# Substitutions at the interface of a minibinder and a mycobacterial thioesterase domain

The starting design was an 81-residue minibinder set against a thioesterase domain-containing protein from Mycobacteriaceae. All structures and binding outcomes here were computed, and none rests on an experiment.

Target sequence: MPLLSVTQGQSEGTKMFGNEELHKSPVHKAMNMNVVEQKPGFAVLSMPLSEDVRGYYEGTIHGGMLATFADAACAWCLIGAYDMSNEFTVTTDMHVRYYRQPRGGPLRAEARMVHSGRVLLSAECTVLDVNDRVLIRSTATYTRNSTPGRGVATGEK

Starting binder: GSITPLQLLAVTDLLQRASGYPDFGDEDEPGYVISPDVRISVIGDNVVLASVKVTRAPDDDPDDEDAEVLFARTMIVRFEQ

In silico complex, binder last:
């Protein structure tokens, strides 16, 4: 039977925010990202090293793909740190330091929350290759925003 | 403000192309890597401040005293969609 029953509060959140929710963003789905682990304040995502994310040279990854992957992991680590029924988060600031290219895939992004305030949330992420080589380190900030009123769309553009 | 995953990808690609370095983190010469520092901040509705500083430094130490800044650029990017 599932191991998720061991941690009562964690198992519900983890089940609700797996690959199906991650893939509601077409970019995350196109990059074939997957949730490996998620709990309040921590997340691990994986992503294959494939032609869809390849950089200039064979076996490399485009710098924008690395940043996008880290951003997704940071966002996923925030699950459980705010009231997701009534709020949403958006990326407002991101910093990425690039160290090296991978020597093999899949890649993983390990993210953890470093601040959870009334307005701002922030996280940091390390992206590693299959050999635990650190590819990038990043930090990101997010705003907490109230979800528009129930049943009434206010999406005037 | 906000930035979407697609916008983040697009801005980072723009910075990479502006830098002239095709793969961030790649080896430039033996023992040295191209180590960009990228920052993106939302400064208005559909407007971001985006910057990159590209350093050639001993493997994974851009703060080494032998590190050299090869390229730096700050730009304002406006999204129309």
């Amino acid at each position: 039977m599932p191991l998720l029953s061991v941690t009562q509060g964690q198992s519900e959140g983890t089940k609700m925010f797996g690959n199906e929710e991650l893939h509601k963003s077409p970019v995350h789905k196109a990059m074939n990202m997957n949730v490996v682990e998620q709990k309040p304040g921590f997340a691990v995502l994986s992503m294959p090293l494939s032609e869809d994310v390849r950089g200039y040279y064979e076996g490399t990854i485009h710098g924008g793909m690395l940043a996008t992957f880290a951003d997704a992991a940071c966002a996923w680590c925030l699950i459980g740190a705010y009231d997701m029924s009534n709020e949403f988060t958006v990326t407002t600031d991101m910093h990425v330091r690039y160290y090296r290219q991978p020597r093999g895939g899949p890649l993983r992004a390990e993210a953890r929350m470093v601040h959870s305030g009334r307005v701002l949330l922030s996280a940091e992420c390390t992206v590693l290759d299959v050999n635990d080589r650190v590819l990038i380190r990043s930090t990101a900030t997010y705003t907490r925003n109230s979800t528009p009123g129930r049943g009434v769309a206010t999406g005037e553009k | 403000g906000s930035i979407t995953p697609l916008q983040l990808l697009a801005v980072t690609d723009l910075l990479q192309r502006a830098s002239g370095y095709p793969d961030f983190g790649d080896e430039d010469e033996p023992g040295y890597v191209i180590s960009p520092d990228v920052r993106i901040s939302v400064i208005g509705d559909n407007v971001v401040l985006a910057s990159v500083k590209v350093t050639r430094a001993p493997d994974d130490d851009p703060d080494d005293e032998d590190a050299e800044v090869l390229f730096a650029r700050t730009m304002i990017v406006r999204f129309e969609q």

The binder's first strand paired with the target strand spanning V90 to Y98, through backbone hydrogen bonds from binder P36, V38, I40 and V42. Its first helix lay against target V27 and H62 to M65. The loop carrying binder D23 and F24 reached target Y56, Y57, Y98 and Q101, while a later loop met target R97, Y99 and R100.

Each trial made substitutions in the template, meaning the best design so far, and was compared with it.

## The N-terminus, the paired strand and nearby loops

Trial 1 made G1T, and its predicted effect on binding was nil. The terminal glycine had only grazed target V90, and threonine merely brushed V90 and T91. Binder S2 gained a hydrogen bond to the target T91 backbone, without evident benefit.

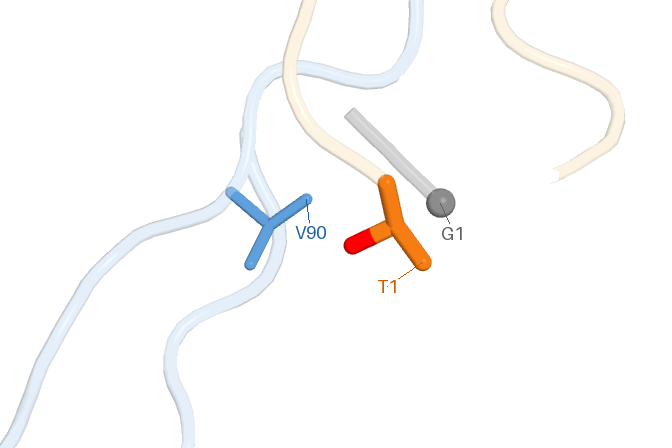
G1T beside target V90, with the old residue in gray, the new in orange and the target in blue. Only one of the repeated predictions is pictured each time, with dashes for its possible hydrogen bonds; only those that persist from model to model count as bonds in the text.

Trial 2, S35T, brought no change in predicted binding. On the paired strand, serine had hydrogen-bonded to the backbone of target Y98, whereas threonine rested against target Y99. The salt bridge from binder D59 to target R100 also disappeared, at no apparent net cost.

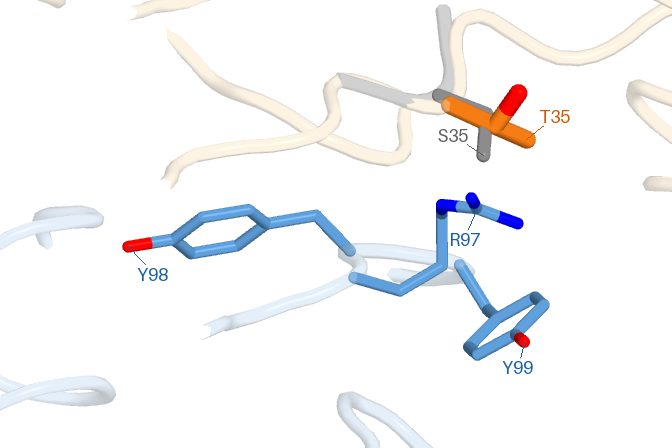
S35T with target R97, Y98 and Y99.

For F24P in trial 3, the computed verdict was a large loss. Phenylalanine had packed against target Y98 and made a backbone hydrogen bond to target Q101. Proline held no lasting contact, and binder T12, P22 and D23 lost some packing too. Lacking both an aromatic ring and a backbone NH, proline probably unsettled the loop.

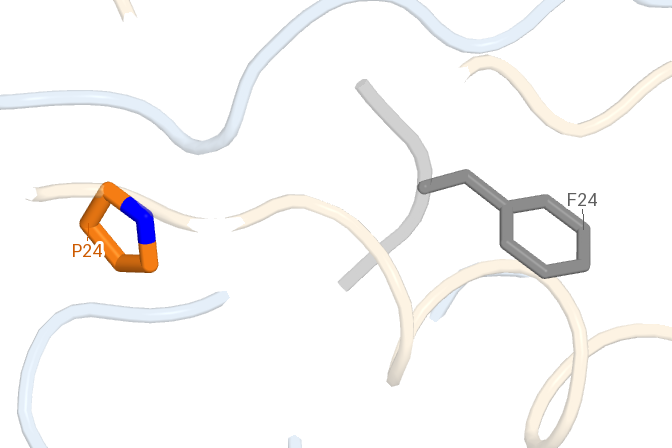
F24P, with the old binder laid onto the new pose.

In trial 4, S35I was predicted to come out level with the template. Isoleucine traded the hydrogen bond to target Y98 for packing on target R97 and Y99. Binder G25 and D59 lost their links to target Q101 and R100, respectively, so gains and losses may have cancelled.

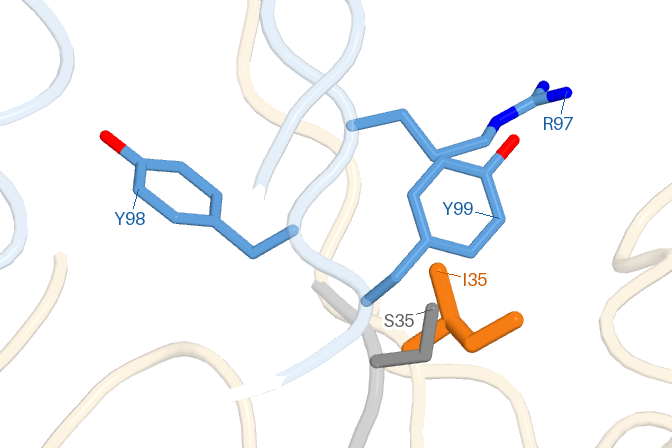
S35I with target R97, Y98 and Y99.

With D23N and D37A in trial 5, the modelled binder appeared to hold the target just as tightly. In the loop, N23 kept the hydrogen bond to target Y56 but not those to Y57 and T60. On the strand, A37 still touched target R97 but gave up the salt bridge to it and the hydrogen bond to target H95. Neither charge seemed essential.

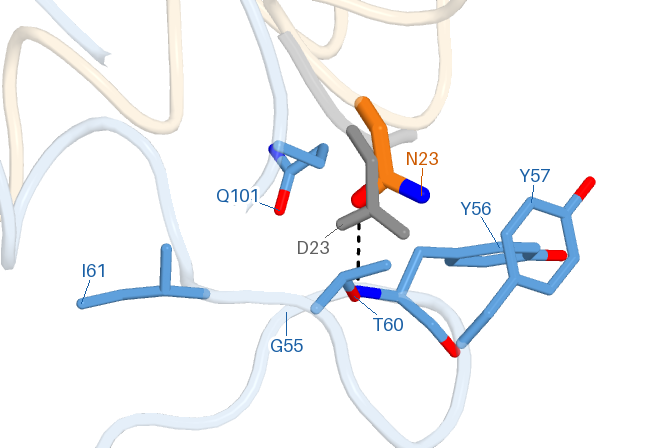
D23N among target G55, Y56, Y57, T60, I61 and Q101.

Trial 6 made D60Y, which had no predicted effect on binding. Neither residue at this loop position steadily reached the target, although binder D63 gained a hydrogen bond and packing with target Y99. The starting design remained the template.

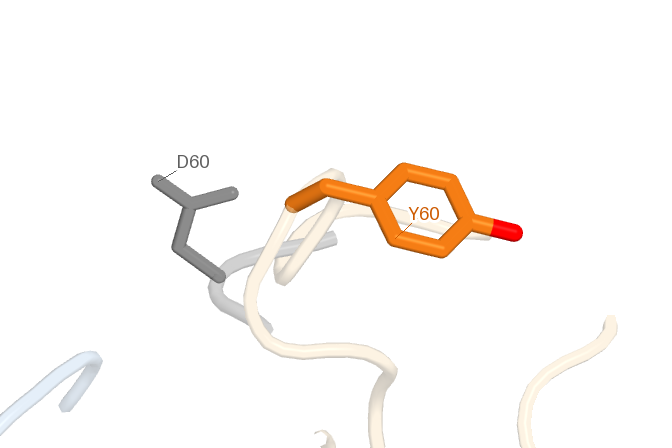
D60Y, with the old binder laid onto the new pose.

## Around target Y98, and along the helix

Trial 7, P36A, brought an increase in predicted binding and became the template. Alanine kept proline's backbone hydrogen bond and packing with target Y98. Binder D63 engaged target Y99, but that had not helped in trial 6. A likelier reason is that alanine fits strand geometry more easily than proline.

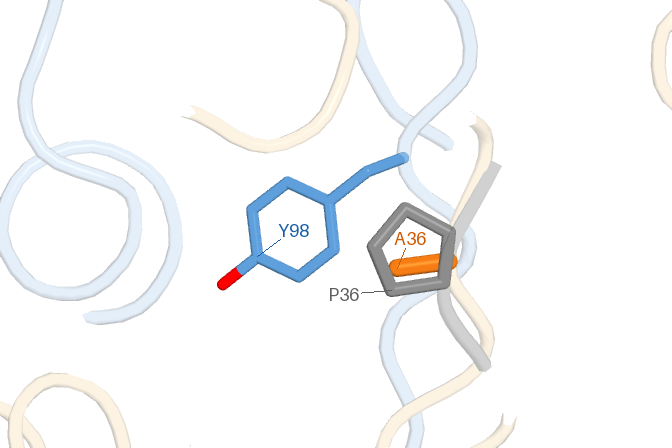
P36A against target Y98.

For F24V in trial 8, the computed verdict was a loss. Valine retained the contacts with target Y98 and Q101. Elsewhere, binder T12 left target G63, and binder P62 gained a backbone hydrogen bond to target R97. The small branched side chain probably covered Y98 less fully than a ring did.

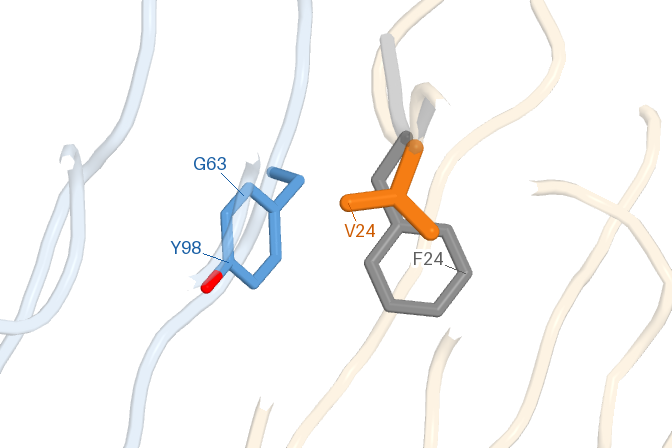
F24V with target G63 and Y98.

In trial 9, L6V was predicted to match the template. Leucine on the helix had leaned on target V27, which the shorter valine hardly reached. That contact apparently contributed little.

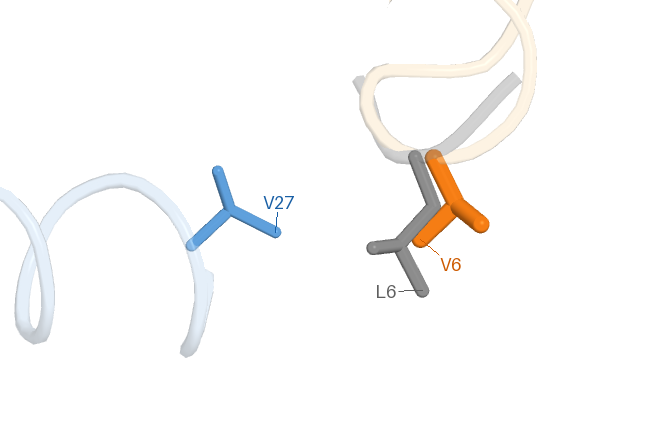
L6V near target V27.

With D63S in trial 10, modelled binding looked just as tight. Serine gave up this loop position's hydrogen bond to target Y99 and only skimmed the residue, further suggesting that the contact did not explain the gain from P36A.

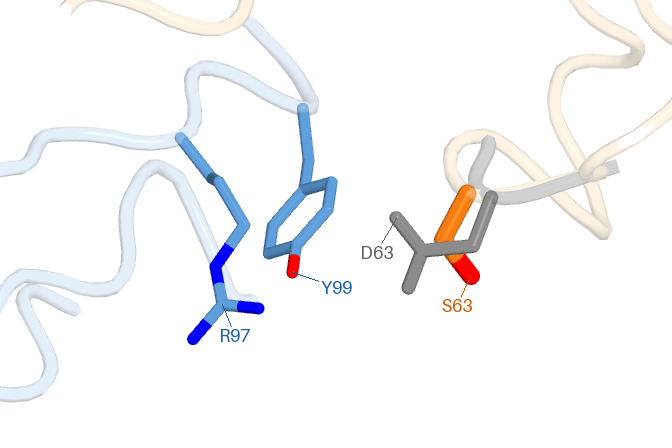
D63S with target R97 and Y99.

Trial 11 combined S2R and A36P, and the predicted effect was unfavorable. Arginine loosened the contact serine had made with target V90, and binder I3 lost its backbone hydrogen bond and packing with target T91. Proline kept the target Y98 contacts but undid the substitution from trial 7, so it probably contributed. The share due to S2R was unresolved.

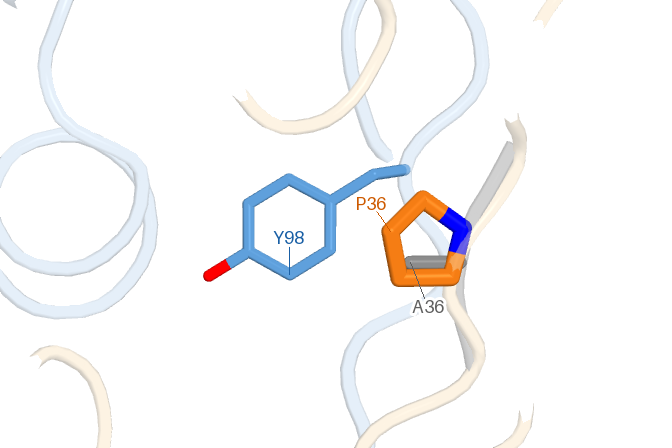
A36P against target Y98.

Trial 12, A36E with P62M, brought a decrease in predicted binding. Glutamate preserved the target Y98 contacts, while methionine in the later loop stayed on target Y99 and added a backbone hydrogen bond to target R97. Despite new packing elsewhere, binder I3 and Q16 lost hydrogen bonds to target T91 and G63, respectively. Neither substitution could be blamed alone.

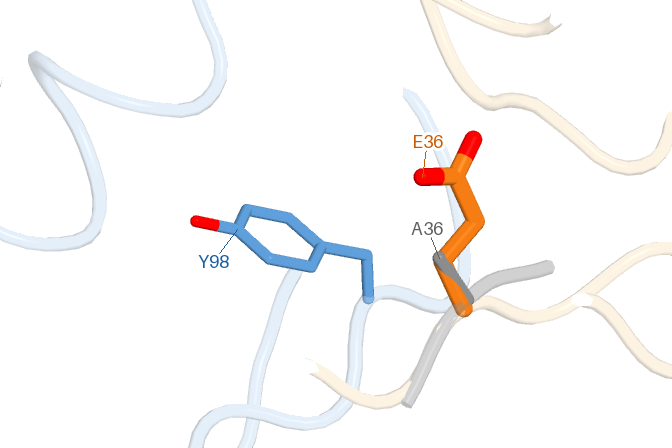
A36E against target Y98.

## The target's Y57 loop and the helix and strand contacts

For D26L in trial 13, the computed verdict was a gain, and it joined P36A in the template. Aspartate in the loop had only brushed target Y57, T60 and Q101, whereas leucine settled against Y57 and Q101. A nonpolar side chain probably suited the tyrosine ring better, even though binder L8 lost its packing on target M94.

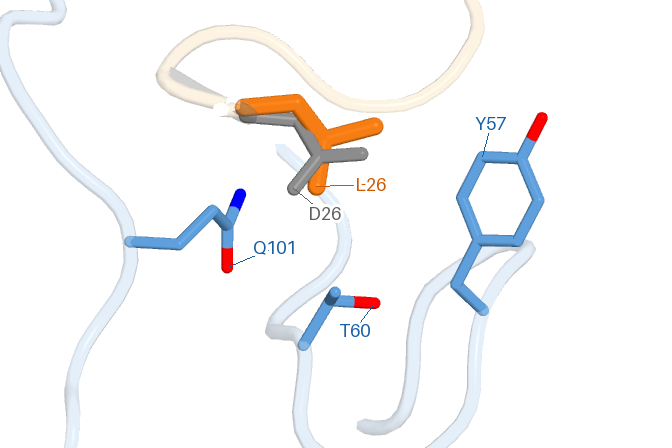
D26L with target Y57, T60 and Q101.

In trial 14, L6F with D37T was predicted to run even with the template. Phenylalanine, like leucine in this template, scarcely met target V27. Threonine stayed against target H95 without aspartate's hydrogen bond, while binder R39 gained a possibly compensating salt bridge to target D93.

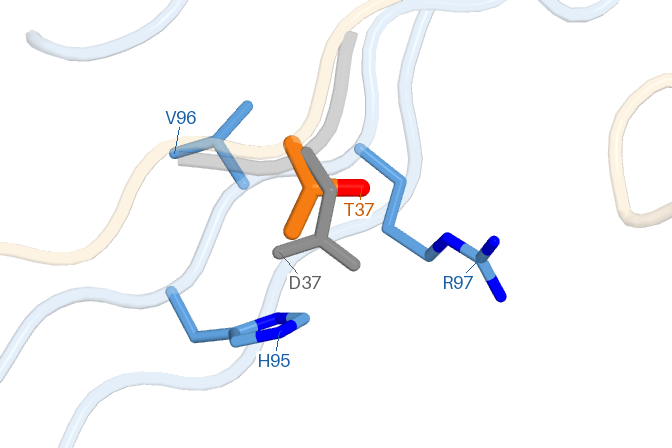
D37T beside target H95, V96 and R97.

With L26F in trial 15, the modelled binder appeared to bind equally well. Phenylalanine stayed on target Y57 and exchanged target Q101 for T60. Either hydrophobic side chain seemed able to cover the tyrosine, and the template kept leucine.

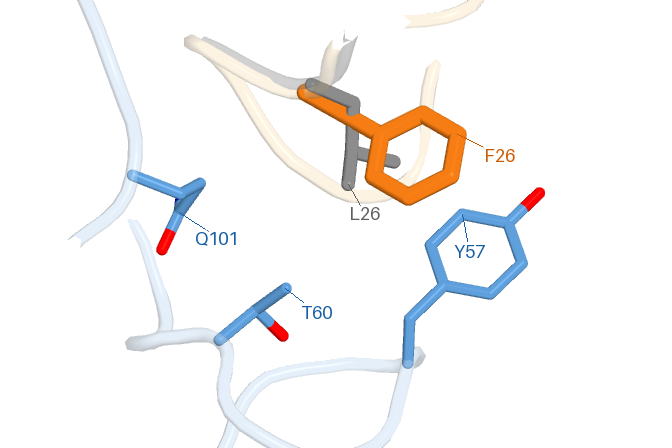
L26F with target Y57, T60 and Q101.

Trial 16 paired L9I with V42A. The predicted effect was favorable, and both were carried forward. Isoleucine on the helix lay against target G64 and M65 as leucine had, and alanine kept valine's backbone pairing and packing with target T92. Binder L8 regained target M94, but it had also done so in the neutral trials 14 and 15. The contacts neither explained the gain nor singled out a substitution.

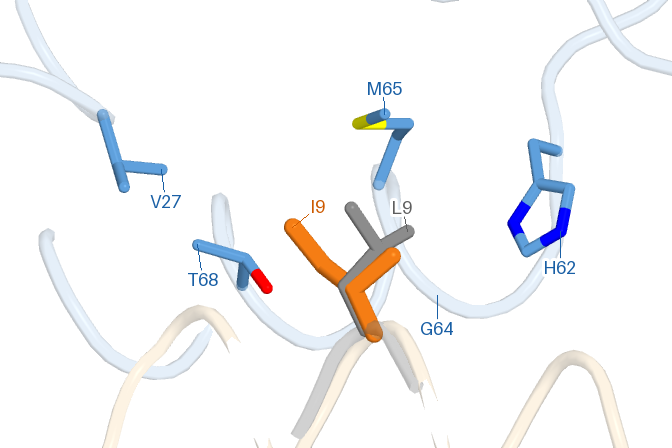
L9I among target V27, H62, G64, M65 and T68.

## The target surface from H95 to Y99

Trial 17 repeated D63S on this template, with no change in predicted binding. Here aspartate had a salt bridge to target R97 as well as its hydrogen bond to target Y99, and serine lost both. Binder Q16 gained a hydrogen bond to target H62 and binder P62 met target R100, perhaps offsetting this.

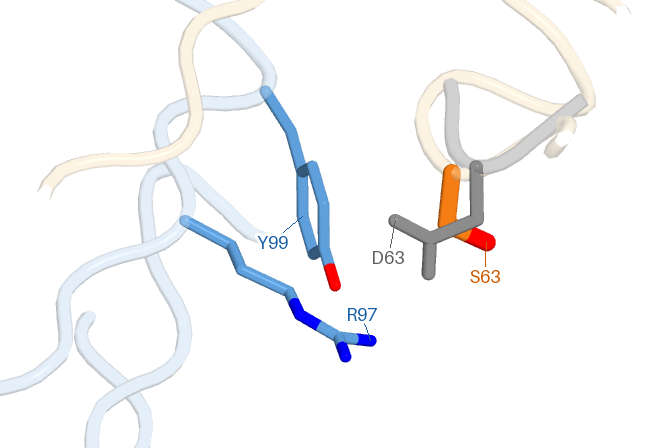
D63S with target R97 and Y99.

For D37P with R39H in trial 18, the computed verdict was a loss. Histidine rested on target H95 as arginine had, but proline gave up aspartate's H95 contacts and touched target R97. Binder S35 lost its hydrogen bond to target Y98, binder A36 its packing there, and binder D59 its salt bridge to target R100. Proline may have distorted the strand, though neither substitution was tried alone.

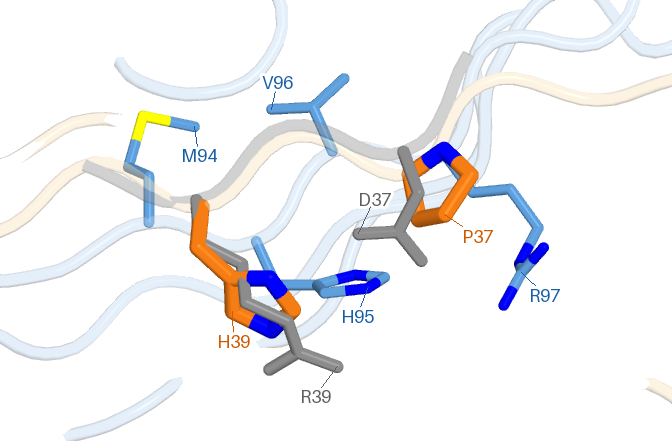
D37P and R39H along target M94, H95, V96 and R97.

In trial 19, D63F was predicted to come out level with the template. Phenylalanine replaced aspartate's salt bridge and hydrogen bond with packing across target R97, Y98 and Y99, while binder S35 lost its hydrogen bond to target Y98. Acidic, small and aromatic side chains thus fared alike here.

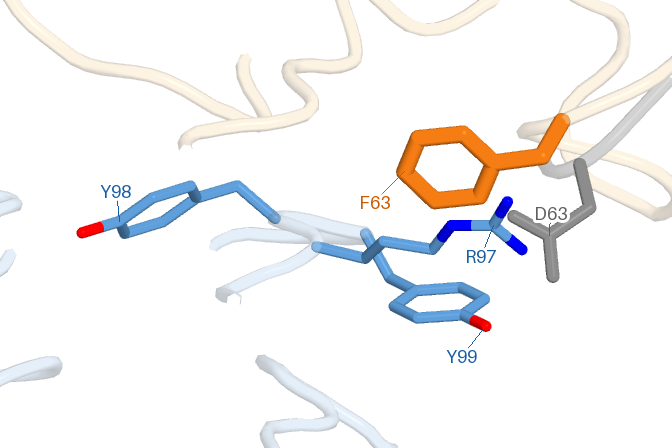
D63F with target R97, Y98 and Y99.

## What the target asks of a binder

The best design was the template from trial 16, carrying L9I, D26L, P36A and V42A. Its predicted binding was far better than the starting design's, and its interface was modelled with confidence.

Final binder: GSITPLQLIAVTDLLQRASGYPDFGLEDEPGYVISADVRISAIGDNVVLASVKVTRAPDDDPDDEDAEVLFARTMIVRFEQ

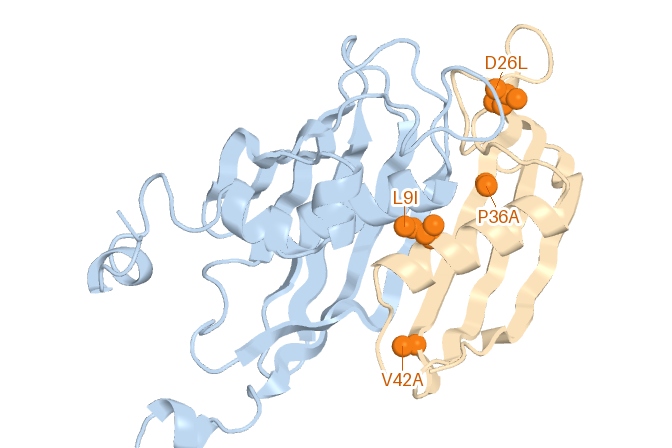
The final complex, with the target in pale blue, the binder in pale orange and side chains that differ from the start as orange spheres.

The predictions favored a binder strand whose positions 36, 38, 40 and 42 paired with the backbone of target Y98, V96, M94 and T92, with alanine preferred at 36. In the binder loop, they favored aromatic F24 against target Y98, and leucine or phenylalanine at 26 against target Y57. The helix offered aliphatic side chains at 8 and 9 to target M94 and M65, and polar D13 and Q16 to target H62 and G63, although of these only position 9 was varied. Binder I9 and A42 were favored as a pair.

Binder positions 1, 6, 35, 60 and 63 tolerated the substitutions tried, and the charges at 23 and 37 appeared dispensable. The predictions argued against valine and especially proline at 24, and against proline at 36. A36E with P62M, and D37P with R39H, were disfavored as combinations.